The target is a bacterial polymerase beta nucleotidyltransferase domain-containing protein.

Target sequence: MKNLEVENIKQKIVPILKQHDVFKASIFGSFVRCEQKVDSDLDLLVEFNGDKSLFDLIDLKFDLEDTLGRSTDVLTFESLHPAIREIVLKERVIIF

Starting binder sequence: MSAEELRALRRRLERTVDVLPEYFARAYGAGPSDPEEAERIAARVAEVVARARENLVDDEESLRRAMSYAEELADLVMRLQRLQ

A model of the two together, with the target as the first chain:
């Protein structure tokens, strides 16, 4: 199936996202456009429950990278560059 | 704390301090609405990064200080993000 890599990634990361109190998560970027290369970052847009700091977001990033063995860019809507916000929201694949 | 625990904490803080400037650069490059406040934040970020790095040694008191600086660094980046 054309999205098998994305589905495999989703299965691996859902437990980690839940452990970090993420209540909404989406994949965007090259993986959802099917343009990923071997060394492409996985790009995630997340929303946390409650008051979380950027420190918490970076802990999540490291857990994901350690599990996937792939560089992972973890962003909130506020941390997205404004120029790409609309594009990201249109292209994203919702995880939960 | 044991020596093993201190090394683990230092490595975690080092990874964090090394990555936060990337988030800072994104926020700064977005063209914040208050450039003078953004510049004051940038100056403090540079100072806090230096102080955090000075304290990345395997000593419990030093790592407590580095943790405090890393928390301040994260707060500064978030303040800059809110200037969008």
């Amino acid at each position: 199936m054309k999205n098998l890599e994305v589905e495999n990634i989703k299965q691996k990361i859902v437990p980690i996202l839940k452990q970090h109190d993420v209540f909404k998560a989406s994949i965007f970027g090259s993986f959802v456009r099917c343009e990923q290369k071997v060394d492409s970052d996985l790009d995630l847009l997340v929303e946390f429950n409650g008051d979380k700091s950027l420190f918490d977001l970076i802990d999540l990033k490291f857990d994901l990278e350690d599990t996937l063995g792939r560089s992972t860019d973890v962003l909130t809507f506020e941390s997205l560059h404004p120029a790409i916000r609309e594009i990201v929201l249109k292209e994203r694949v919702i995880i939960f | 704390m044991s020596a093993e625990e201190l090394r683990a904490l230092r490595r975690r803080l080092e990874r964090t301090v090394d990555v936060l400037p990337e988030y800072f650069a994104r926020a700064y490059g977005a063209g914040p609405s208050d450039p003078e406040e953004a510049e004051r934040i940038a100056a403090r970020v540079a100072e806090v990064v230096a102080r955090a790095r000075e304290n990345l040694v395997d000593d419990e008191e030093s790592l407590r200080r580095a943790m405090s600086y890393a928390e301040e660094l994260a707060d500064l980046v978030m303040r800059l993000q809110r200037l969008q």

All structures and binding effects here are computed, not measured.

Do the binder substitutions p.Arg12Tyr, p.Arg15Lys, p.Leu20Glu and p.Gln84Asp affect predicted binding? On the target, Arg12 forms a salt bridge with Asp59, Arg15 meets Phe62 and Asp66, Leu20 rests against Leu54 and Ile58, and Gln84 grazes Pro82.

Prediction: They seem to, and binding weakens sharply. The mutant cannot be placed reliably. Losing a salt bridge and putting a charge against greasy side chains could both contribute. The starting binder remains the working design.

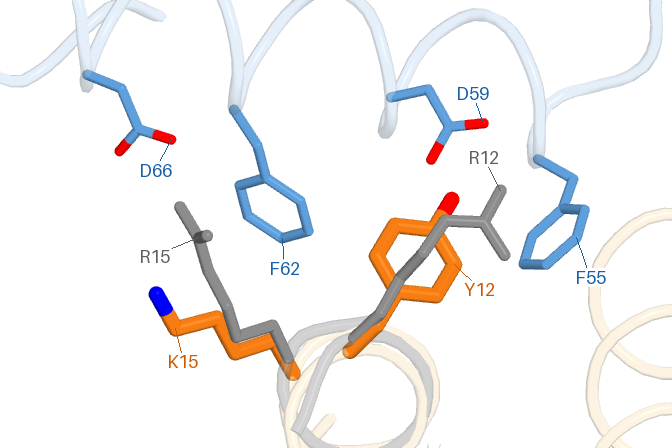
Binder p.Arg12Tyr and p.Arg15Lys, overlaid on the earlier pose near target Asp59, Phe62 and Asp66, with old side chains gray, new ones orange and target residues blue. In every panel, a dashed line is a polar contact in that particular model; only those that persist from model to model count as bonds in the text.

Should a mutant with p.Leu6Val, p.Arg11Glu, p.Pro21Ala and p.Ser68Ala bind worse than the working design? None of the original residues touches the target consistently.

Prediction: No, it should bind far better, and all four are carried forward. The replacements also stay off the target, but binder Arg15 gains a salt bridge to target Glu65, while binder Met67 leaves target Phe55. Alanine favors helices more than proline or serine does, so a steadier fold may help, though no substitution can be credited alone.

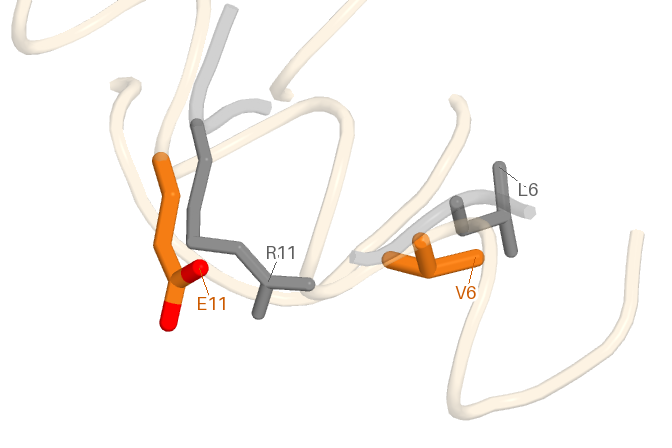
Binder p.Leu6Val and p.Arg11Glu, with no target residue close enough to draw.

True or false: with p.Arg26Met, the binder is expected to bind less well. Arg26, in the first helix, pairs with target Asp73.

Prediction: True, binding weakens, and arginine stays. Methionine only brushes target Leu75 and, being uncharged, cannot replace the salt bridge.

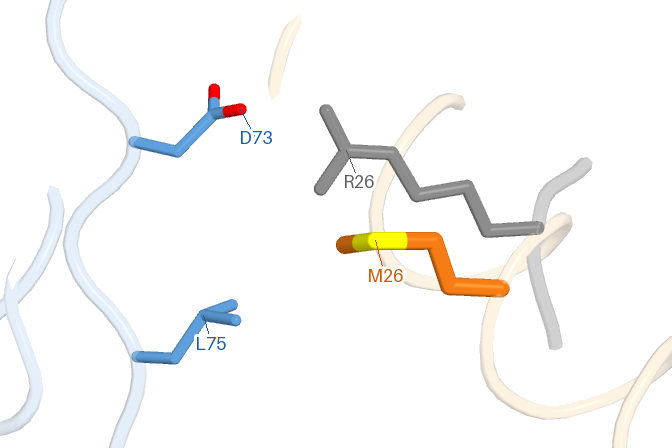
Binder p.Arg26Met beside target Asp73 and Leu75.

True or false: p.Arg15His, p.Ala70Gly, p.Ala74Tyr and p.Gln84Ala together strengthen predicted binding. Arg15 engages target Phe62, Glu65 and Asp66. Both alanines, in the third helix, lie against target Phe55, with Ala74 also reaching target Leu54. Gln84 contacts target Pro82.

Prediction: False; binding gets much weaker, with no dependable pose. Histidine is shorter than arginine and mostly neutral, glycine may loosen the helix, and tyrosine may crowd a close fit.

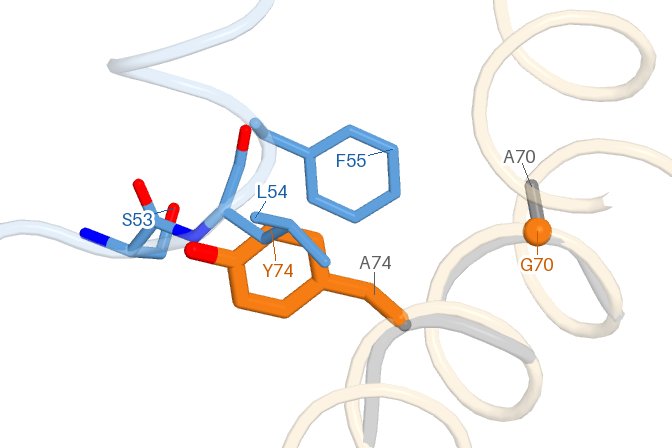
Binder p.Ala74Tyr and p.Ala70Gly, overlaid on the earlier pose near target Leu54 and Phe55.

What are p.Arg12Phe, p.Tyr23Phe, p.Gln81Leu and p.Gln84Asn likely to do to binding? On the target, Arg12 pairs with Asp59, Tyr23 covers Leu54 and Ile58, Gln81 skims Ser79, and Gln84 meets Pro82.

Prediction: Likely diminish it greatly. The complex is too uncertain to show contacts. Losing Arg12's charge is one plausible cause among several.

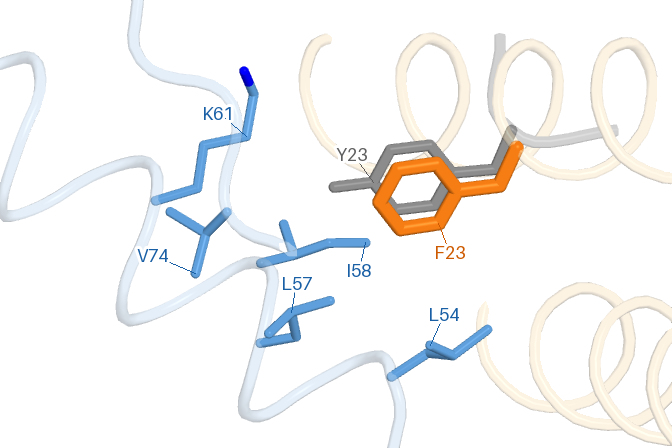
Binder p.Tyr23Phe among target Leu54, Leu57, Ile58, Lys61 and Val74.

Do p.Arg12Glu, p.Arg26Ile, p.Ala30Val and p.Ala70Val affect predicted binding? The arginines pair with target Asp59 and Asp73, while the alanines touch target His81 and Phe55, respectively.

Prediction: They seem to, and binding falls steeply. Glu12 puts a negative charge near target Asp59, and Ile26 makes no lasting contact. Val30 adds target Pro82 and Val70 keeps target Phe55, but binder Ala74 loses target Leu54. The extra packing apparently cannot offset these losses.

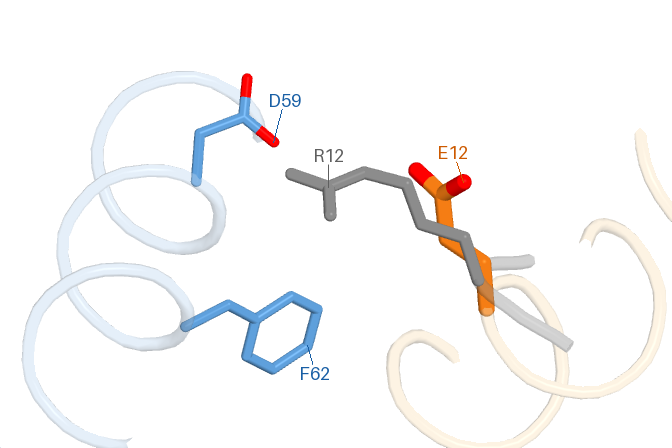
Binder p.Arg12Glu near target Asp59 and Phe62.

Should a mutant with p.Val19Phe, p.Arg26Ile, p.Ala70Tyr and p.Ala74Met bind worse than the working design? Val19 nestles among target Ile58, Lys61 and Phe62, Arg26 pairs with target Asp73, and both alanines meet target Phe55.

Prediction: Yes, far worse, and no trustworthy pose emerges. Larger side chains may hold the surfaces apart just as a salt bridge is removed.

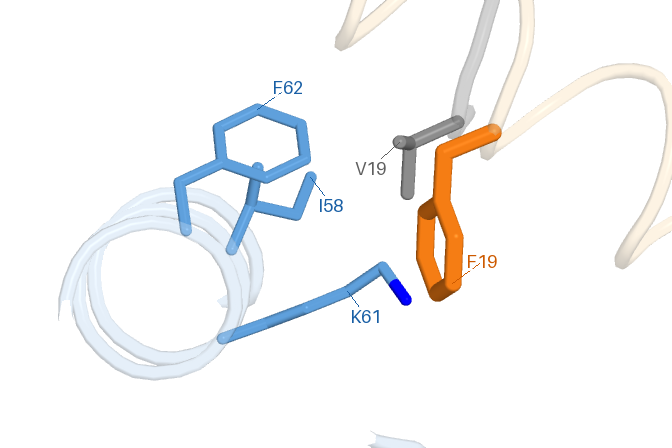
Binder p.Val19Phe near target Ile58, Lys61 and Phe62.

True or false: with p.Arg26Lys, the binder is expected to bind less well. This keeps a positive charge where arginine pairs with target Asp73.

Prediction: True, binding weakens. Lysine finds no stable partner, and binder Arg15 loses target Glu65. Since methionine also falls short, arginine's reach and broad, hydrogen-bonding tip probably matter along with its charge.

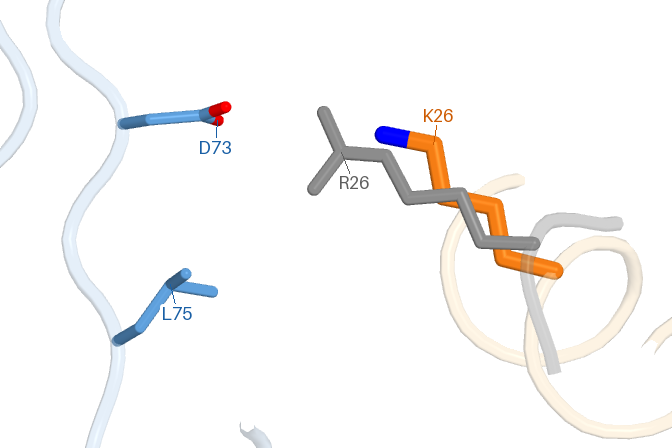
Binder p.Arg26Lys beside target Asp73 and Leu75.

True or false: p.Gln81Arg strengthens predicted binding. Gln81, late in the third helix, only grazes target Ser79.

Prediction: True, binding improves, and Arg81 joins the working design. It lightly touches target Leu54 and Ser79. Binder Leu20 gains target Phe55, while binder Met78 eases away from target Leu54. A small shift in seating may help, but the contacts offer no clear explanation.

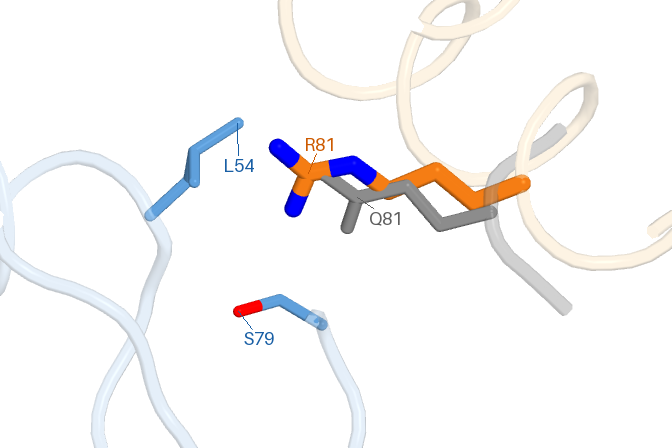
Binder p.Gln81Arg near target Leu54 and Ser79.

What are p.Arg12Lys, p.Leu20Trp, p.Arg26Lys and p.Glu71Trp likely to do to binding? On the target, Arg12 meets Asp59 and Phe62, Leu20 fits against Leu54, Phe55 and Ile58, Arg26 pairs with Asp73, and Glu71 leans on Phe55.

Prediction: Likely diminish it severely, leaving the pose unresolved. Lys26 is already unfavorable alone, and the tryptophans may overfill the space around target Phe55.

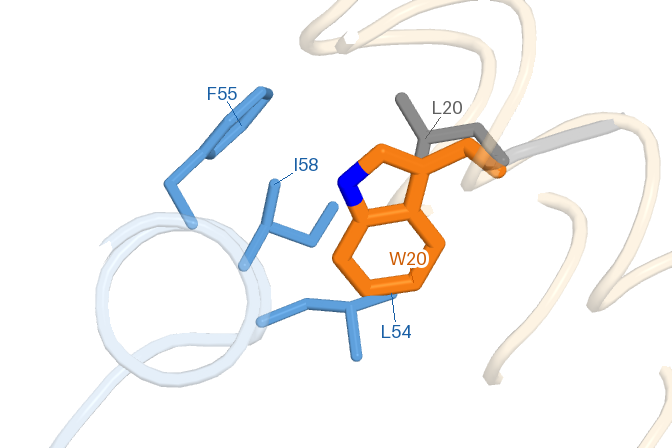
Binder p.Leu20Trp, overlaid on the earlier pose near target Leu54, Phe55 and Ile58.

Do p.Leu20Tyr, p.Tyr23His, p.Arg26Pro and p.Arg81Gln affect predicted binding? Leu20 and Tyr23 share the hydrophobic patch around target Leu54 and Ile58, Arg26 pairs with target Asp73, and Arg81 brushes target Leu54 and Ser79.

Prediction: They seem to, and binding is much poorer, with no reliable placement. Proline removes a salt bridge and may distort the helix, the new rings may suit the patch poorly, and Gln81 undoes the earlier gain.

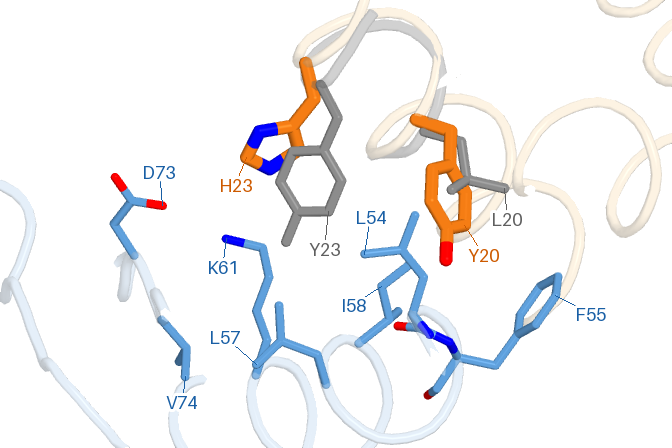
Binder p.Leu20Tyr and p.Tyr23His, overlaid on the earlier pose near target Leu54, Phe55, Ile58 and Asp73.

Should the p.Val77Leu mutant bind worse than the working design? Val77, in the third helix, sits against target Leu54.

Prediction: Yes, worse, so valine stays. Although larger, leucine makes only glancing contact with target Leu54, and binder Tyr23 loses target Ile58. Shape seems to count for more here than added hydrophobic bulk.

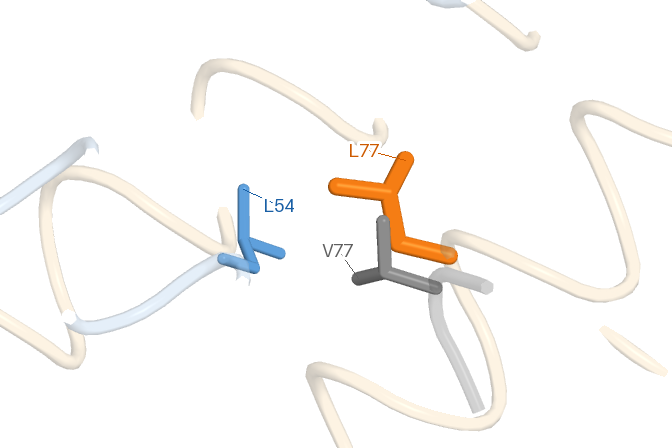
Binder p.Val77Leu beside target Leu54.

True or false: with p.Leu20Val, the binder is expected to bind less well. Leu20, in the first helix, contacts target Leu54, Phe55 and Ile58.

Prediction: True, it binds far less well. Valine keeps target Leu54 and Ile58 but misses Phe55. Its shorter side chain probably leaves a gap, and it is less suited to a helix.

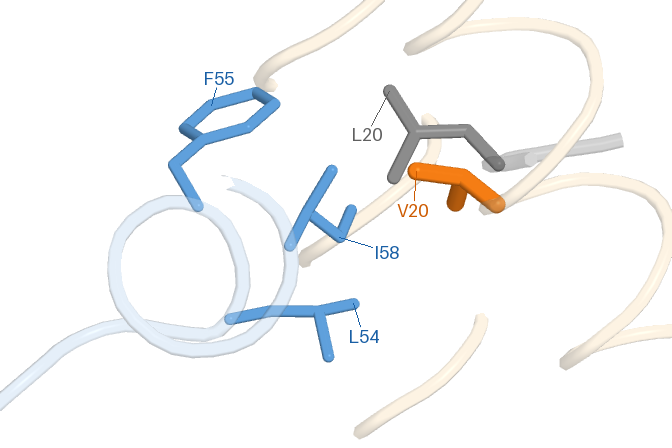
Binder p.Leu20Val against target Leu54, Phe55 and Ile58.

True or false: p.Thr16Ile, p.Val19Ala, p.Ser33Glu and p.Ala70Ile together strengthen predicted binding. On the target, Thr16 touches Phe55 and Ile58, Val19 meets Ile58, Lys61 and Phe62, and Ala70 faces Phe55. Ser33, in a loop, has no regular partner.

Prediction: False; binding gets weaker. Ile16 switches to target Phe62, Ala19 and Ile70 keep their positions' partners, and Glu33 stays clear. Binder Tyr23 gains a hydrogen bond to the backbone of target Val74, and binder Glu22 pairs with target Lys61 but nears the like-charged Asp73. Binder Leu20 loses target Phe55, suggesting that poorer central packing outweighs the polar gains.

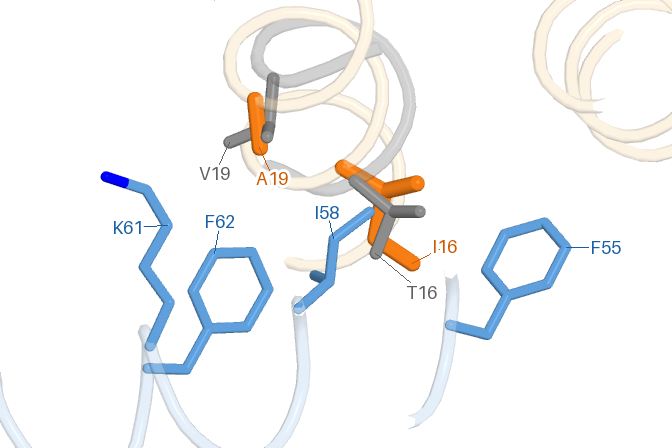
Binder p.Val19Ala and p.Thr16Ile near target Phe55, Ile58, Lys61 and Phe62.

What is p.Ala70Phe likely to do to binding? Ala70 presents just a methyl group to target Phe55.

Prediction: Likely diminish it greatly. The new ring touches target Phe55, but binder Leu20 and Ala74 both lose that contact, even as binder Met78 regains target Leu54. The extra bulk probably keeps these neighbors from closing around Phe55.

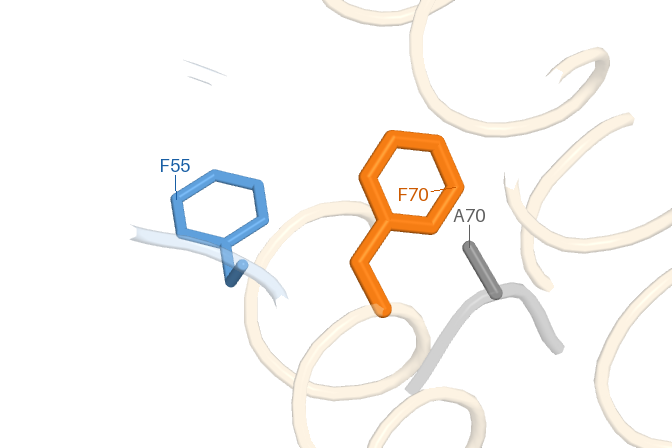
Binder p.Ala70Phe against target Phe55.

Do p.Gly29Asn, p.Asp59Glu, p.Met78Leu and p.Leu80Ala affect predicted binding? Met78 skims target Leu54, while the binder's Gly29, Asp59 and Leu80 make no persistent contact.

Prediction: They seem to, and binding improves, so all four enter the working design. None of the replacements holds a contact with the target. The interface does not explain the gain, which may arise within the binder's own fold.

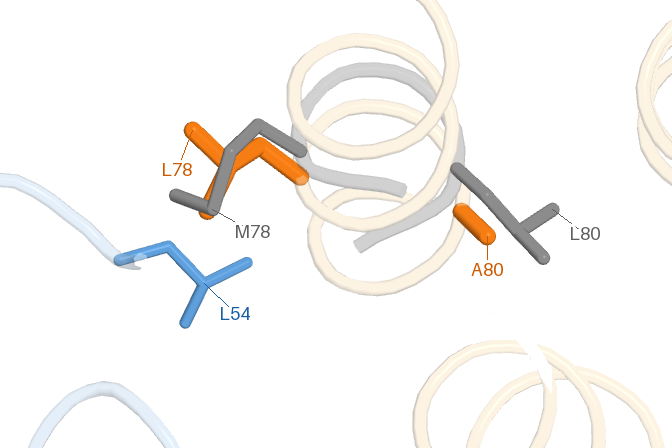
Binder p.Met78Leu and p.Leu80Ala near target Leu54.

Should the p.Tyr23Trp mutant bind worse than the working design? Tyr23 lies across target Leu54, Leu57 and Ile58.

Prediction: No, about the same, and tyrosine is retained. Tryptophan covers the same residues, suggesting that either large ring can serve here.

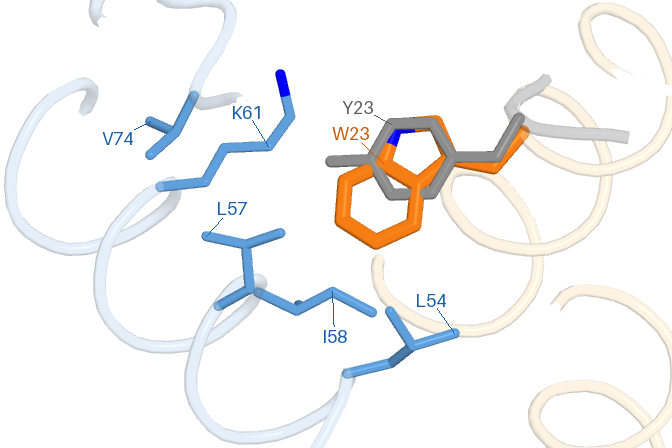
Binder p.Tyr23Trp among target Leu54, Leu57 and Ile58.

True or false: with p.Arg15Glu, p.Leu20Phe, p.Tyr23Gln and p.Glu71Ser, the binder is expected to bind less well. On the target, Arg15 engages Phe62, Glu65 and Asp66, Leu20 and Tyr23 cover the patch around Leu54 and Ile58, and Glu71 touches Phe55.

Prediction: True, it binds much less well, and its placement is uncertain. Glu15 would face acidic partners and Gln23 gives up an aromatic surface, though their separate effects are unknown.

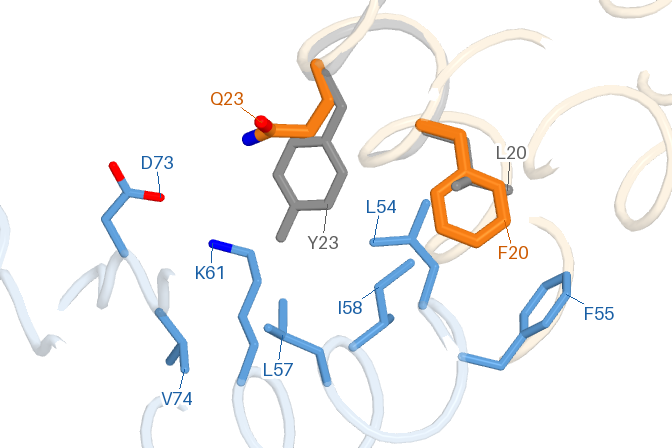
Binder p.Leu20Phe and p.Tyr23Gln, overlaid on the earlier pose near target Leu54, Phe55, Leu57 and Ile58.

The best design carries p.Leu6Val, p.Arg11Glu, p.Pro21Ala, p.Gly29Asn, p.Asp59Glu, p.Ser68Ala, p.Met78Leu, p.Leu80Ala and p.Gln81Arg. It is predicted to bind far better than the starting binder, with a confidently modelled interface.

Final binder sequence: MSAEEVRALRERLERTVDVLAEYFARAYNAGPSDPEEAERIAARVAEVVARARENLVDEEESLRRAMAYAEELADLVLRARRLQ

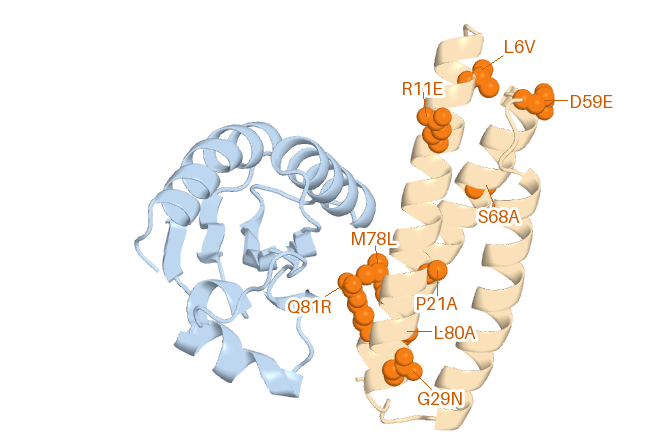
The final complex, with the target pale blue, the binder pale orange and side chains that differ from the start as orange spheres.

The predictions favor a close fit to the target's hydrophobic Leu54, Phe55, Leu57, Ile58 and Phe62. On the binder, that means leucine at 20, tyrosine or tryptophan at 23, valine at 77 and a small alanine at 70. Thr16, Val19, Glu71 and Ala74 complete the packing, although they are changed only in groups.

Around this patch, the predictions favor binder arginines: Arg12 for target Asp59, Arg15 for target Glu65 and Asp66, and Arg26 for target Asp73. The evidence is cleanest at 26, where even lysine falls short. Arginine is also preferred to glutamine at 81, near target Ser79. The changes to avoid appear to be acidic side chains facing the target's acids, crowding around its Phe55, and shortening binder Leu20. The modelled gains come from the rim and from positions away from the target, with the central side chains left in place.